Student: The target is Host factor-I protein from Paenibacillus: MKLIDRYNIYFLSLSKITVFLSNGRIVRGHIIQLHDDFLSIHDRTYGPIDIPFQSVVAVAPMSNLRKRTKKKRVVRTQAIPLSQA

The starting minibinder is: MSAEERSRERIRRILRRMPAIFASERPPSPSAEEEAERLAESQLEDYSDEVLDRMLDVLERPGLSAEEKARRLIRIMDEA

A model of the two together, with the target as the first chain:
């Protein structure tokens, strides 16, 4: 699956997503437009924010984490117990 | 009719109207559209009937543009 297909899925489903940027900033919101080389996301504070695809390091859907977080927490946490001193 | 069946009926009505919001923006591939519908359905199962009714009111309201409907839905989702 191409990354643009994944953005379309989030866009068409009005999924709330977390976008991790190359400068270390995090933007959360819903995609309101998809263009060839950037997406527009609605941020609660700033309204529409245009994010070049090249600035995106990672994207995560938020609604899945909220719905079943307690049940999935046990399965997911490899990074926490192994890396902690 | 059970409360669960009533909620499912609301979800079906929302899913039926959601594609009209995005019809003019970008045509999805069939596989992306199918996956988006599954994801939307899963997300809608997390909302209360009250929130689903607010979403339906927006979607069924005459005189709103597709963009205005999307913005109001986003606001409802953010508040829930």
């Amino acid at each position: 699956m191409k990354l643009i297909d994944r953005y379309n899925i989030y866009f068409l489903s009005l999924s709330k997503i977390t976008v991790f940027l190359s400068n270390g900033r995090i933007v959360r919101g819903h995609i309101i437009q998809l263009h060839d080389d950037f997406l527009s996301i609605h941020d609660r504070t700033y309204g529409p924010i245009d994010i070049p695809f090249q600035s995106v390091v990672a994207v995560a859907p938020m609604s899945n984490l909220r719905k079943r977080t307690k049940k999935k927490r046990v399965v997911r946490t490899q990074a926490i117990p192994l890396s902690q001193a | 009719m059970s409360a669960e069946e009533r909620s499912r009926e609301r979800i079906r009505r929302i899913l039926r109207r959601m594609p009209a919001i995005f019809a003019s923006e970008r045509p999805p591939s069939p596989s992306a559209e199918e996956e988006a519908e599954r994801l939307a359905e899963s997300q809608l199962e997390d909302y209360s009937d009250e929130v689903l009714d607010r979403m339906l009111d927006v979607l069924e309201r005459p005189g709103l543009s597709a963009e205005e409907k999307a913005r109001r839905l986003i606001r409802i989702m953010d508040e829930a």

Tutor: All the structures here are generated by a model, and the effects on binding are predicted from them rather than measured.

Student: What does Glu35Leu do in the binder's second helix?

Tutor: It is predicted to destabilize the complex severely. Glu35 rests against the target's Ile9, and leucine might seem a natural partner for that hydrocarbon side chain, yet the variant has no reliable docked position. The glutamate's charge or polarity may matter, though its contact doesn't show how. The starting design remains the template, the one we build on.

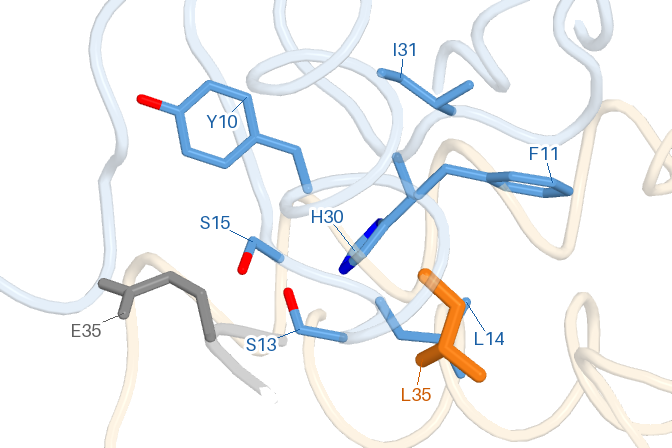
Glu35Leu laid onto the earlier pose, with the target's Tyr10, Phe11, Ser13 and Leu14; old side chains are gray, new ones orange and target residues blue. In every panel, a dashed line is a polar contact in that particular model; the text counts only contacts that most of the models share.

Student: And Ser42Asp, further along that helix?

Tutor: Predicted binding is about the same. Ser42 has no steady partner, and aspartate only grazes the target's Lys67, probably too loosely for the opposite charges to count. The binder's Leu39 also slips off target Ser13. The template keeps serine.

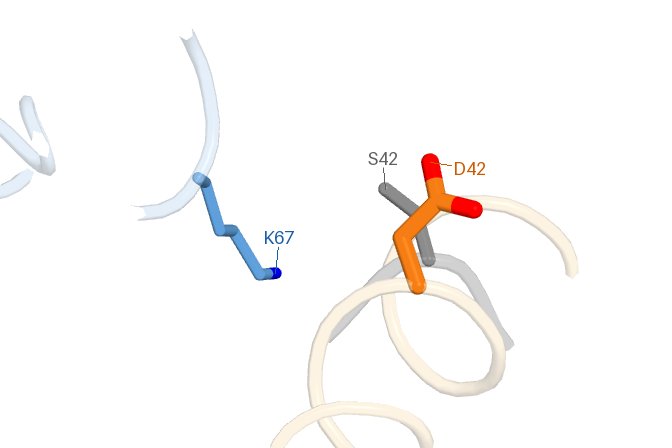
Ser42Asp with the target's Lys67.

Student: What about Pro28Ala, in the loop between the first two helices?

Tutor: This variant is predicted to bind better. Pro28 lies against the target's Leu12, whereas alanine sits against Asn8. Removing the proline ring frees the backbone, which may let the loop settle more comfortably along the target's helix. Ala28 joins the template.

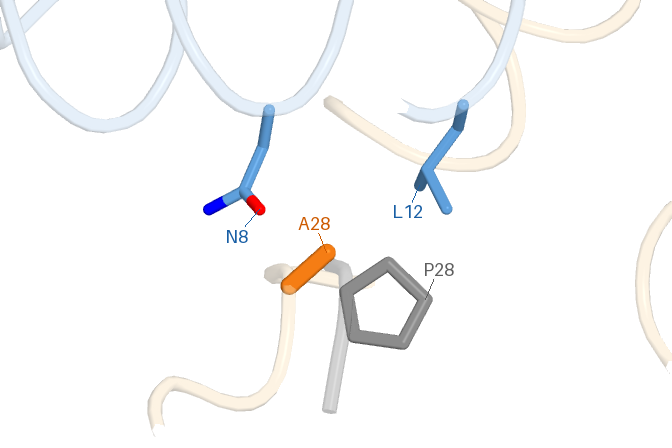
Pro28Ala with the target's Asn8 and Leu12.

Student: How do Ala3Pro and Gln43Ile fare together?

Tutor: They are expected to hurt a great deal. The binder's Gln43, in helix 2, hydrogen-bonds to target Ser15 and the backbone of Ser13. Isoleucine's side chain can do neither; it has no steady contact, and the binder docks differently. Position 3 is off the interface either way, but proline could disturb helix 1, so the blame can't be assigned. Neither is kept.

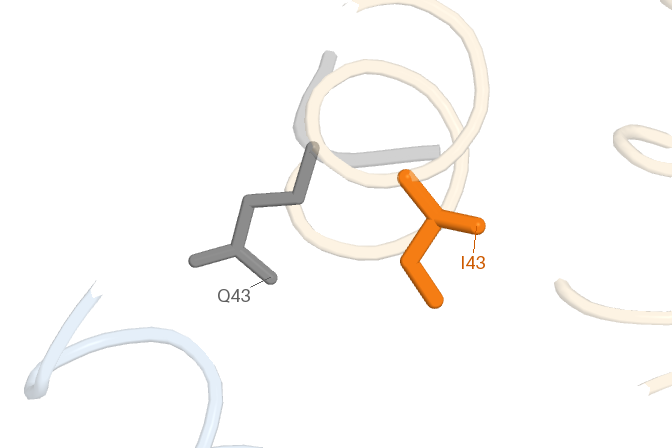
Gln43Ile, with the old binder laid onto the new pose and no target residue close enough to draw.

Student: What happens with Ser42Leu?

Tutor: Binding is predicted to weaken sharply, and no convincing pose emerges. Serine makes no steady contact to lose, so the contacts don't explain it. Since aspartate is tolerated, this spot may prefer a small polar side chain to a larger greasy one. Serine stays.

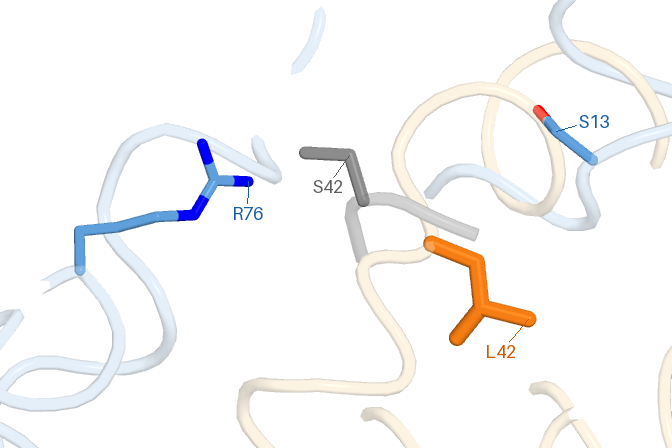
Ser42Leu laid onto the earlier pose, with the target's Ser13 and Arg76.

Student: And Glu79Met, near the end of helix 4?

Tutor: It is predicted to leave binding essentially unchanged. Glu79 only brushes the target's Lys70, and methionine finds no lasting partner, although the binder's Ala32 picks up target Ile9. A hydrophobic side chain presumably offers little without a surface to cover. It isn't adopted.

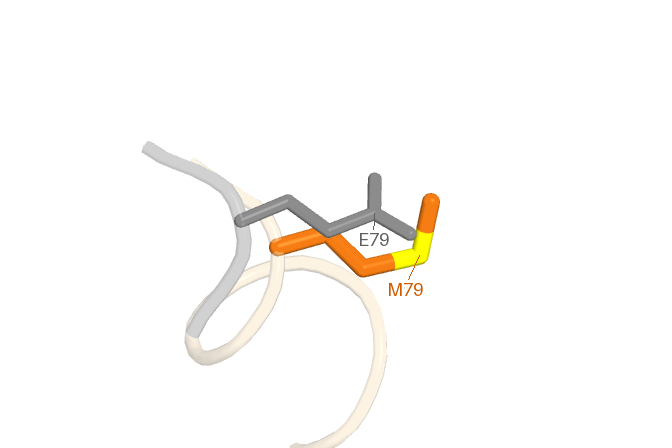
Glu79Met, with no target residue close enough to draw.

Student: What do Arg6Glu and Leu39Asn do?

Tutor: The pair is predicted to bind worse and is dropped. The binder's Leu39, in helix 2, leans on target Ser13, while the more polar asparagine only skims Ile9 and Ser13. That looser fit is a plausible cause. Position 6 has no steady contact before or after, but reversing its charge could also contribute.

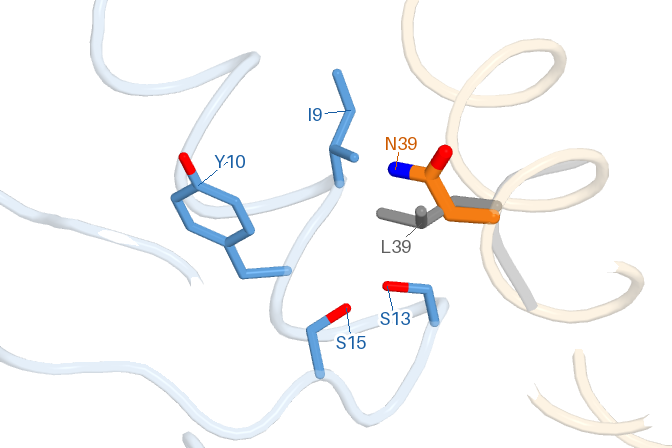
Leu39Asn with the target's Ile9, Tyr10, Ser13 and Ser15.

Student: How about Pro19Met with Ala70Arg?

Tutor: Together they are predicted to stabilize the complex greatly. Neither original residue holds the target steadily. Now Met19, in helix 1, meets the target's Leu12, and Arg70, in helix 4, lies against its Phe11 and Ile32 while hydrogen-bonding to the Phe11 backbone. The pose shifts: binder Arg26 gains a hydrogen bond to target Asn8 and contacts with Phe11 and Leu34, while binder Phe22 leaves Phe11.

Methionine offers a flexible hydrophobic chain and may make the helix more regular than proline does; arginine combines a long hydrocarbon stem with a hydrogen-bonding tip. The credit can't be divided, and both enter the template.

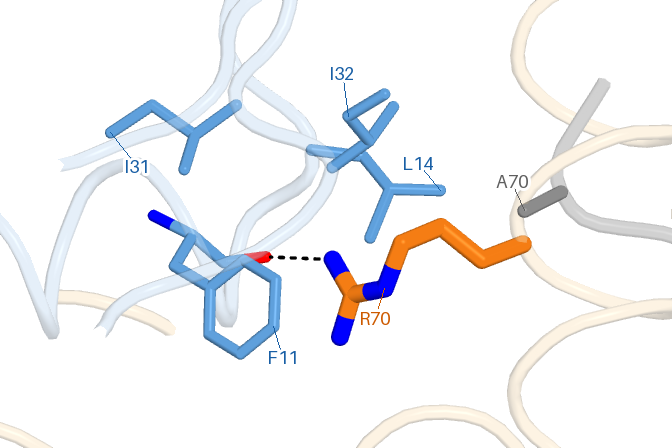
Ala70Arg with the target's Phe11, Leu14, Ile31 and Ile32.

Student: What comes of Ala28Val and Ala40Asn?

Tutor: That combination is predicted to bind much worse. Val28 still touches the target's Asn8, and Asn40, in helix 2, still touches its Ser13, but binder Met18 loses Ser13. Both substitutions enlarge an alanine that already meets the target, so crowding at either site is possible. Both alanines stay.

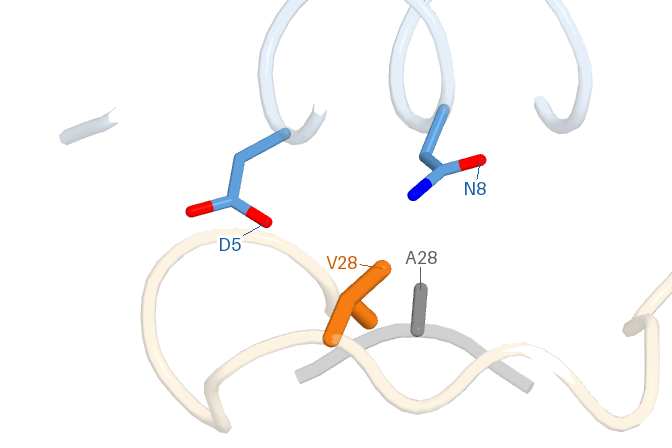
Ala28Val with the target's Asp5 and Asn8.

Student: And Asp46Glu with Leu73Arg?

Tutor: They are expected to hurt. Glu46 loses the aspartate's faint contact with target Arg66. In helix 4, Arg73 still meets target Leu14, but brings a charge to a hydrophobic partner, which may force the rearrangement around it. The binder's Arg70 moves its hydrogen bond from the backbone of target Phe11 to that of Ile32, Gln43 loses its bond to target Ser13, and Asp78 loses its salt bridge to target Lys16. A few new contacts apparently don't compensate, and the template stands.

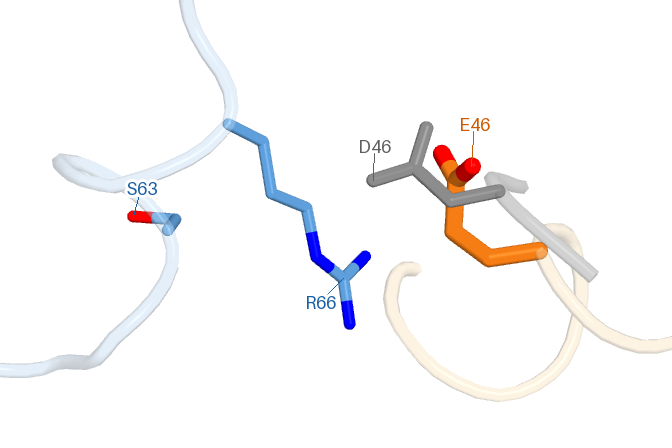
Asp46Glu with the target's Ser63 and Arg66.

Student: What about Ala40Pro and Arg70Leu?

Tutor: A large destabilization is predicted, with no dependable binding pose. Proline lacks the backbone hydrogen a helix needs, so it could distort helix 2 just where Ala40 meets target Ser13. Leucine cannot make Arg70's hydrogen bond to target Phe11. Either could contribute, and neither is kept.

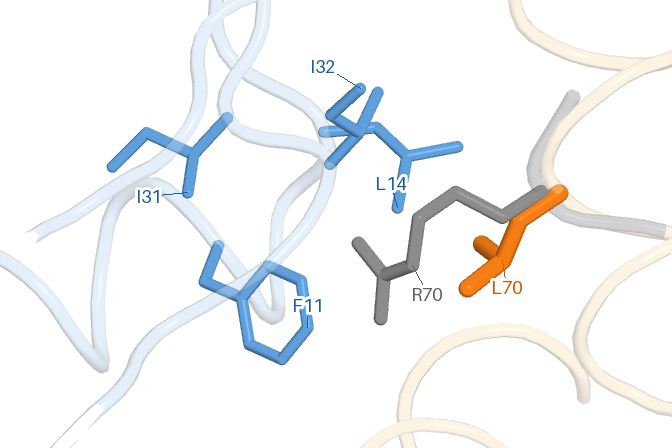
Arg70Leu laid onto the earlier pose, with the target's Phe11, Leu14, Ile31 and Ile32.

Student: And Ala40Leu with Arg70His?

Tutor: This pair is predicted to weaken binding and is set aside. His70 preserves the bond to the target's Phe11 backbone and trades Ile32 for Leu14, while Leu40 reaches both Ser13 and Leu14. However, the binder's Met18, Arg26 and Leu39 lose target Ser13, Phe11 and Tyr10 respectively, even as Phe22 regains Phe11. Extra bulk at 40 may push neighbors away, though histidine's part can't be separated.

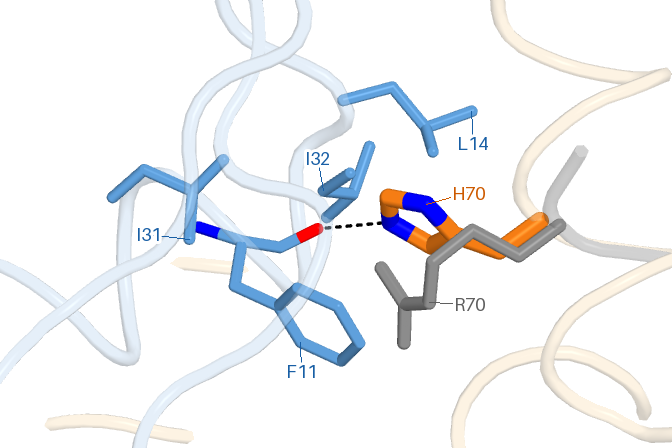
Arg70His with the target's Phe11, Leu14, Ile31 and Ile32.

Student: What do Met18Thr and Leu39Ile do?

Tutor: Little change in binding is predicted. In helix 1, the shorter Thr18 gives up target Ser13 and only grazes Leu14. Ile39 holds Ser13 but loses Tyr10. Elsewhere, binder Gln43 loses its bond to the Ser13 backbone, while binder Phe22 and Ala36 gain target Phe11 and Ser13. Gains and losses seem to balance, and isoleucine preserves the hydrophobic character of position 39. The template is unchanged.

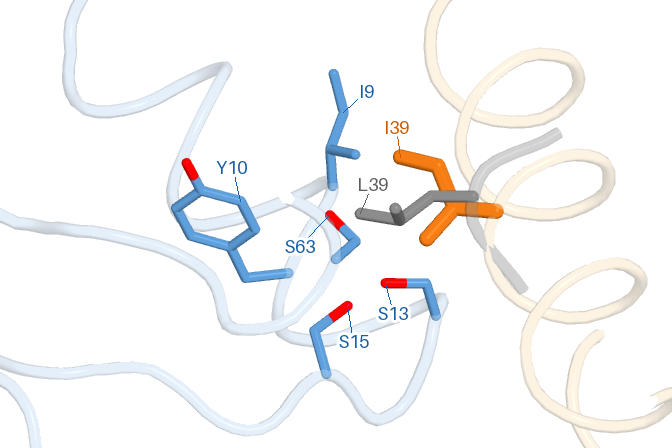
Leu39Ile with the target's Ile9, Tyr10, Ser13 and Ser15.

Student: How does Glu35Gln with Arg70Phe turn out?

Tutor: It is predicted to bind far worse. Gln35 still touches the target's Ile9. Phe70 lies among its Phe11, Leu14, Ile31 and Ile32 but makes no hydrogen bond, so a broader hydrophobic contact is no guarantee of improvement. The rigid ring may fit poorly, or the lost charge at 35 may matter, which would agree with Glu35Leu. Neither is carried forward.

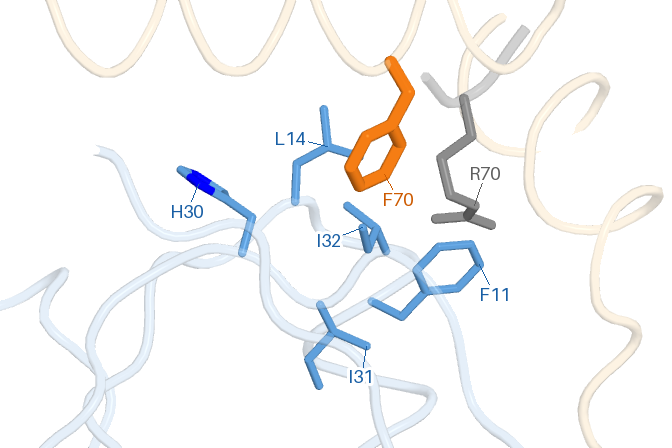
Arg70Phe with the target's Phe11, Leu14, Ile31 and Ile32.

Student: What about Arg26Pro, in the loop?

Tutor: Proline there is predicted to destabilize the complex. Arg26 hydrogen-bonds to the target's Asn8 and Leu34 backbone, and lies along Phe11 and Leu34. Proline merely brushes Asn8. The binder's Ser24 and Ala32 pick up target Phe11 and Asp5, but that seems not to make up for a stiffer loop without those bonds. Arginine stays.

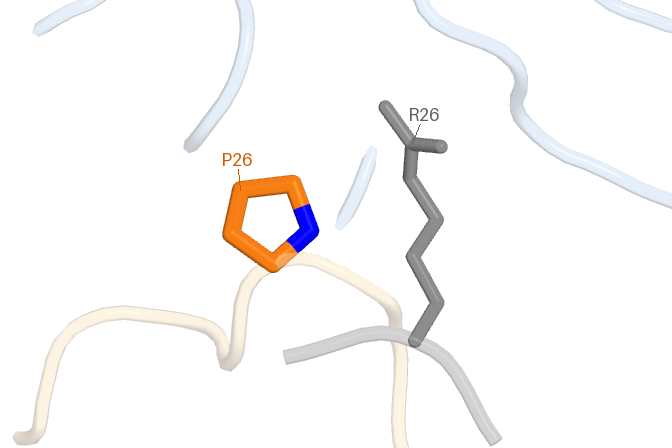
Arg26Pro, with the old binder laid onto the new pose and no target residue close enough to draw.

Student: And Arg26Val together with Arg70Ala?

Tutor: Predicted binding holds roughly level. Ala70 only skims the target's Leu14 and Ile32, and binder Asp78 loses its salt bridge. But Val26 meets target Ile4 and uses its own backbone to hydrogen-bond to Asn8, a bond proline fails to make. Binder Ser29 also bonds to target Asp5, and Phe22 returns to Phe11. These contacts may compensate, so the arginines are not indispensable, at least when replaced together with Met19 present. The template retains both.

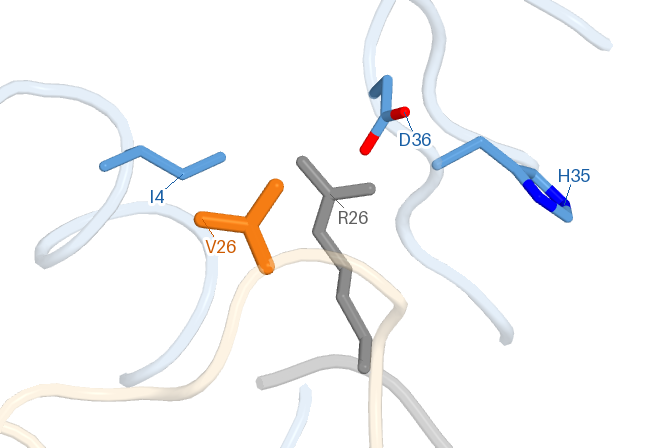
Arg26Val, with the old binder laid onto the new pose, and the target's Ile4, His35 and Asp36.

Student: What does Glu67Arg do in helix 4?

Tutor: It is expected neither to help nor to hurt appreciably. Glu67 has only a glancing contact with the target's Gln33, and arginine has no steady one. Charge probably matters little at this edge of the interface, and the glutamate stays.

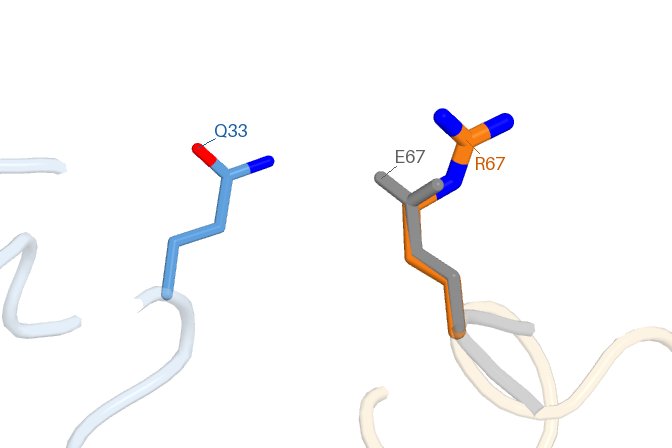
Glu67Arg with the target's Gln33.

Student: And Glu33Tyr with Ala36Tyr, both in helix 2?

Tutor: They are predicted to weaken binding drastically. Tyr33 loses the glutamate's contact with target Leu12. Ala36 nestles against the target's Ile9 and Leu12, whereas Tyr36 meets Leu12 and Ser13. The binder's loop also loses its hold on target Asn8 and its Leu34 contact, despite a new salt bridge from binder Glu35 to target Arg6. A large ring at 36 may wedge the surfaces apart, though Tyr33 could share the blame. Both are discarded.

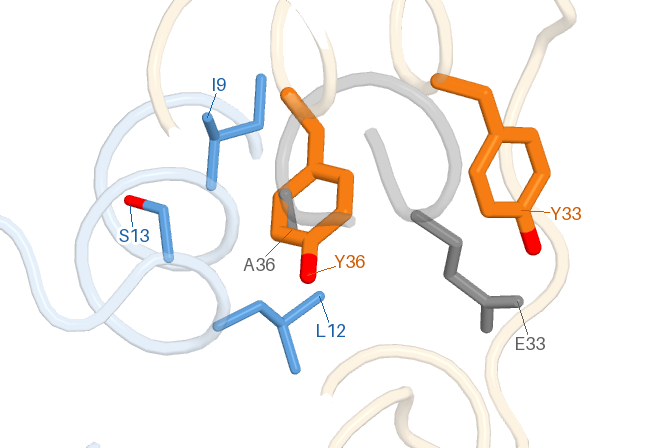
Ala36Tyr and Glu33Tyr with the target's Ile9, Leu12 and Ser13.

Student: What about Glu33Asn and Asp46Asn?

Tutor: This variant is predicted to bind about as well as the template. Asn33 keeps the contact with target Leu12, and Asn46 sits more firmly against target Arg66 than aspartate does. Neither negative charge appears necessary, but there is no clear gain, so neither substitution is adopted.

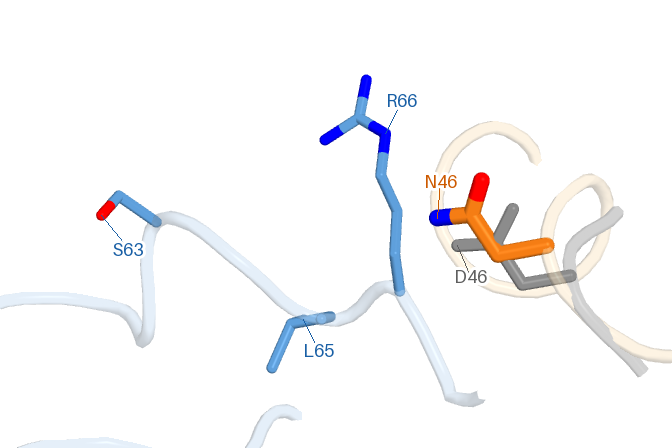
Asp46Asn with the target's Ser63, Leu65 and Arg66.

Student: Which design comes out best overall?

Tutor: The template carrying Pro19Met, Pro28Ala and Ala70Arg. It is predicted to bind far better than the starting design, with a confidently modelled interface.

Its sequence is: MSAEERSRERIRRILRRMMAIFASERPASPSAEEEAERLAESQLEDYSDEVLDRMLDVLERPGLSAEEKRRRLIRIMDEA

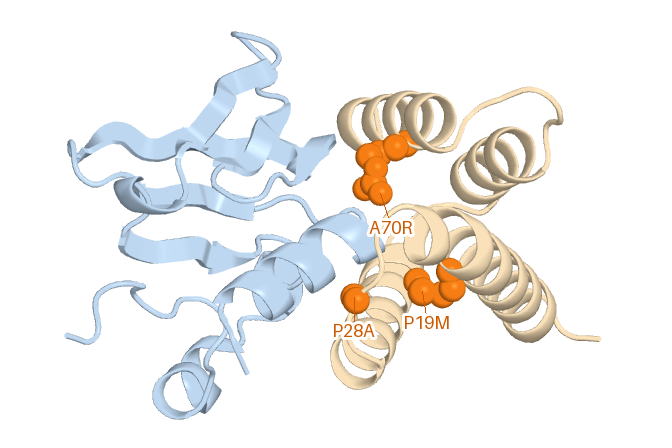
The whole final complex, with the target pale blue, the binder pale orange and side chains that differ from the start as orange spheres.

Student: So what does this target want from a binder?

Tutor: The predictions favor covering the target's stretch from Asn8 to Leu14, largely with hydrophobic side chains. In the binder, Met19 meets Leu12, while Phe22, Leu73 and Met77 gather around Leu14. Position 39 suits leucine or isoleucine, and alanine is favored at the close approaches, 28, 36 and 40.

Polar contacts surround that patch: binder Gln43 with target Ser13 and Ser15, Asp78 with Lys16, Arg26 with Asn8 and Leu34, and Arg70 with Phe11. The arginines supply both packing and hydrogen bonds, although valine at 26 with alanine at 70 is a comparable alternative. Glutamate is favored at 35 and a small polar residue at 42, while changes at 46, 67 and 79 offer little.

The predictions argue against leucine at 35 or 42 and proline at 26 or 28. With less certainty, because these substitutions come in pairs, they also disfavor proline at 19 or 40, bulk at the three alanines, isoleucine at 43, a charge at 73, and leucine, histidine or phenylalanine at 70.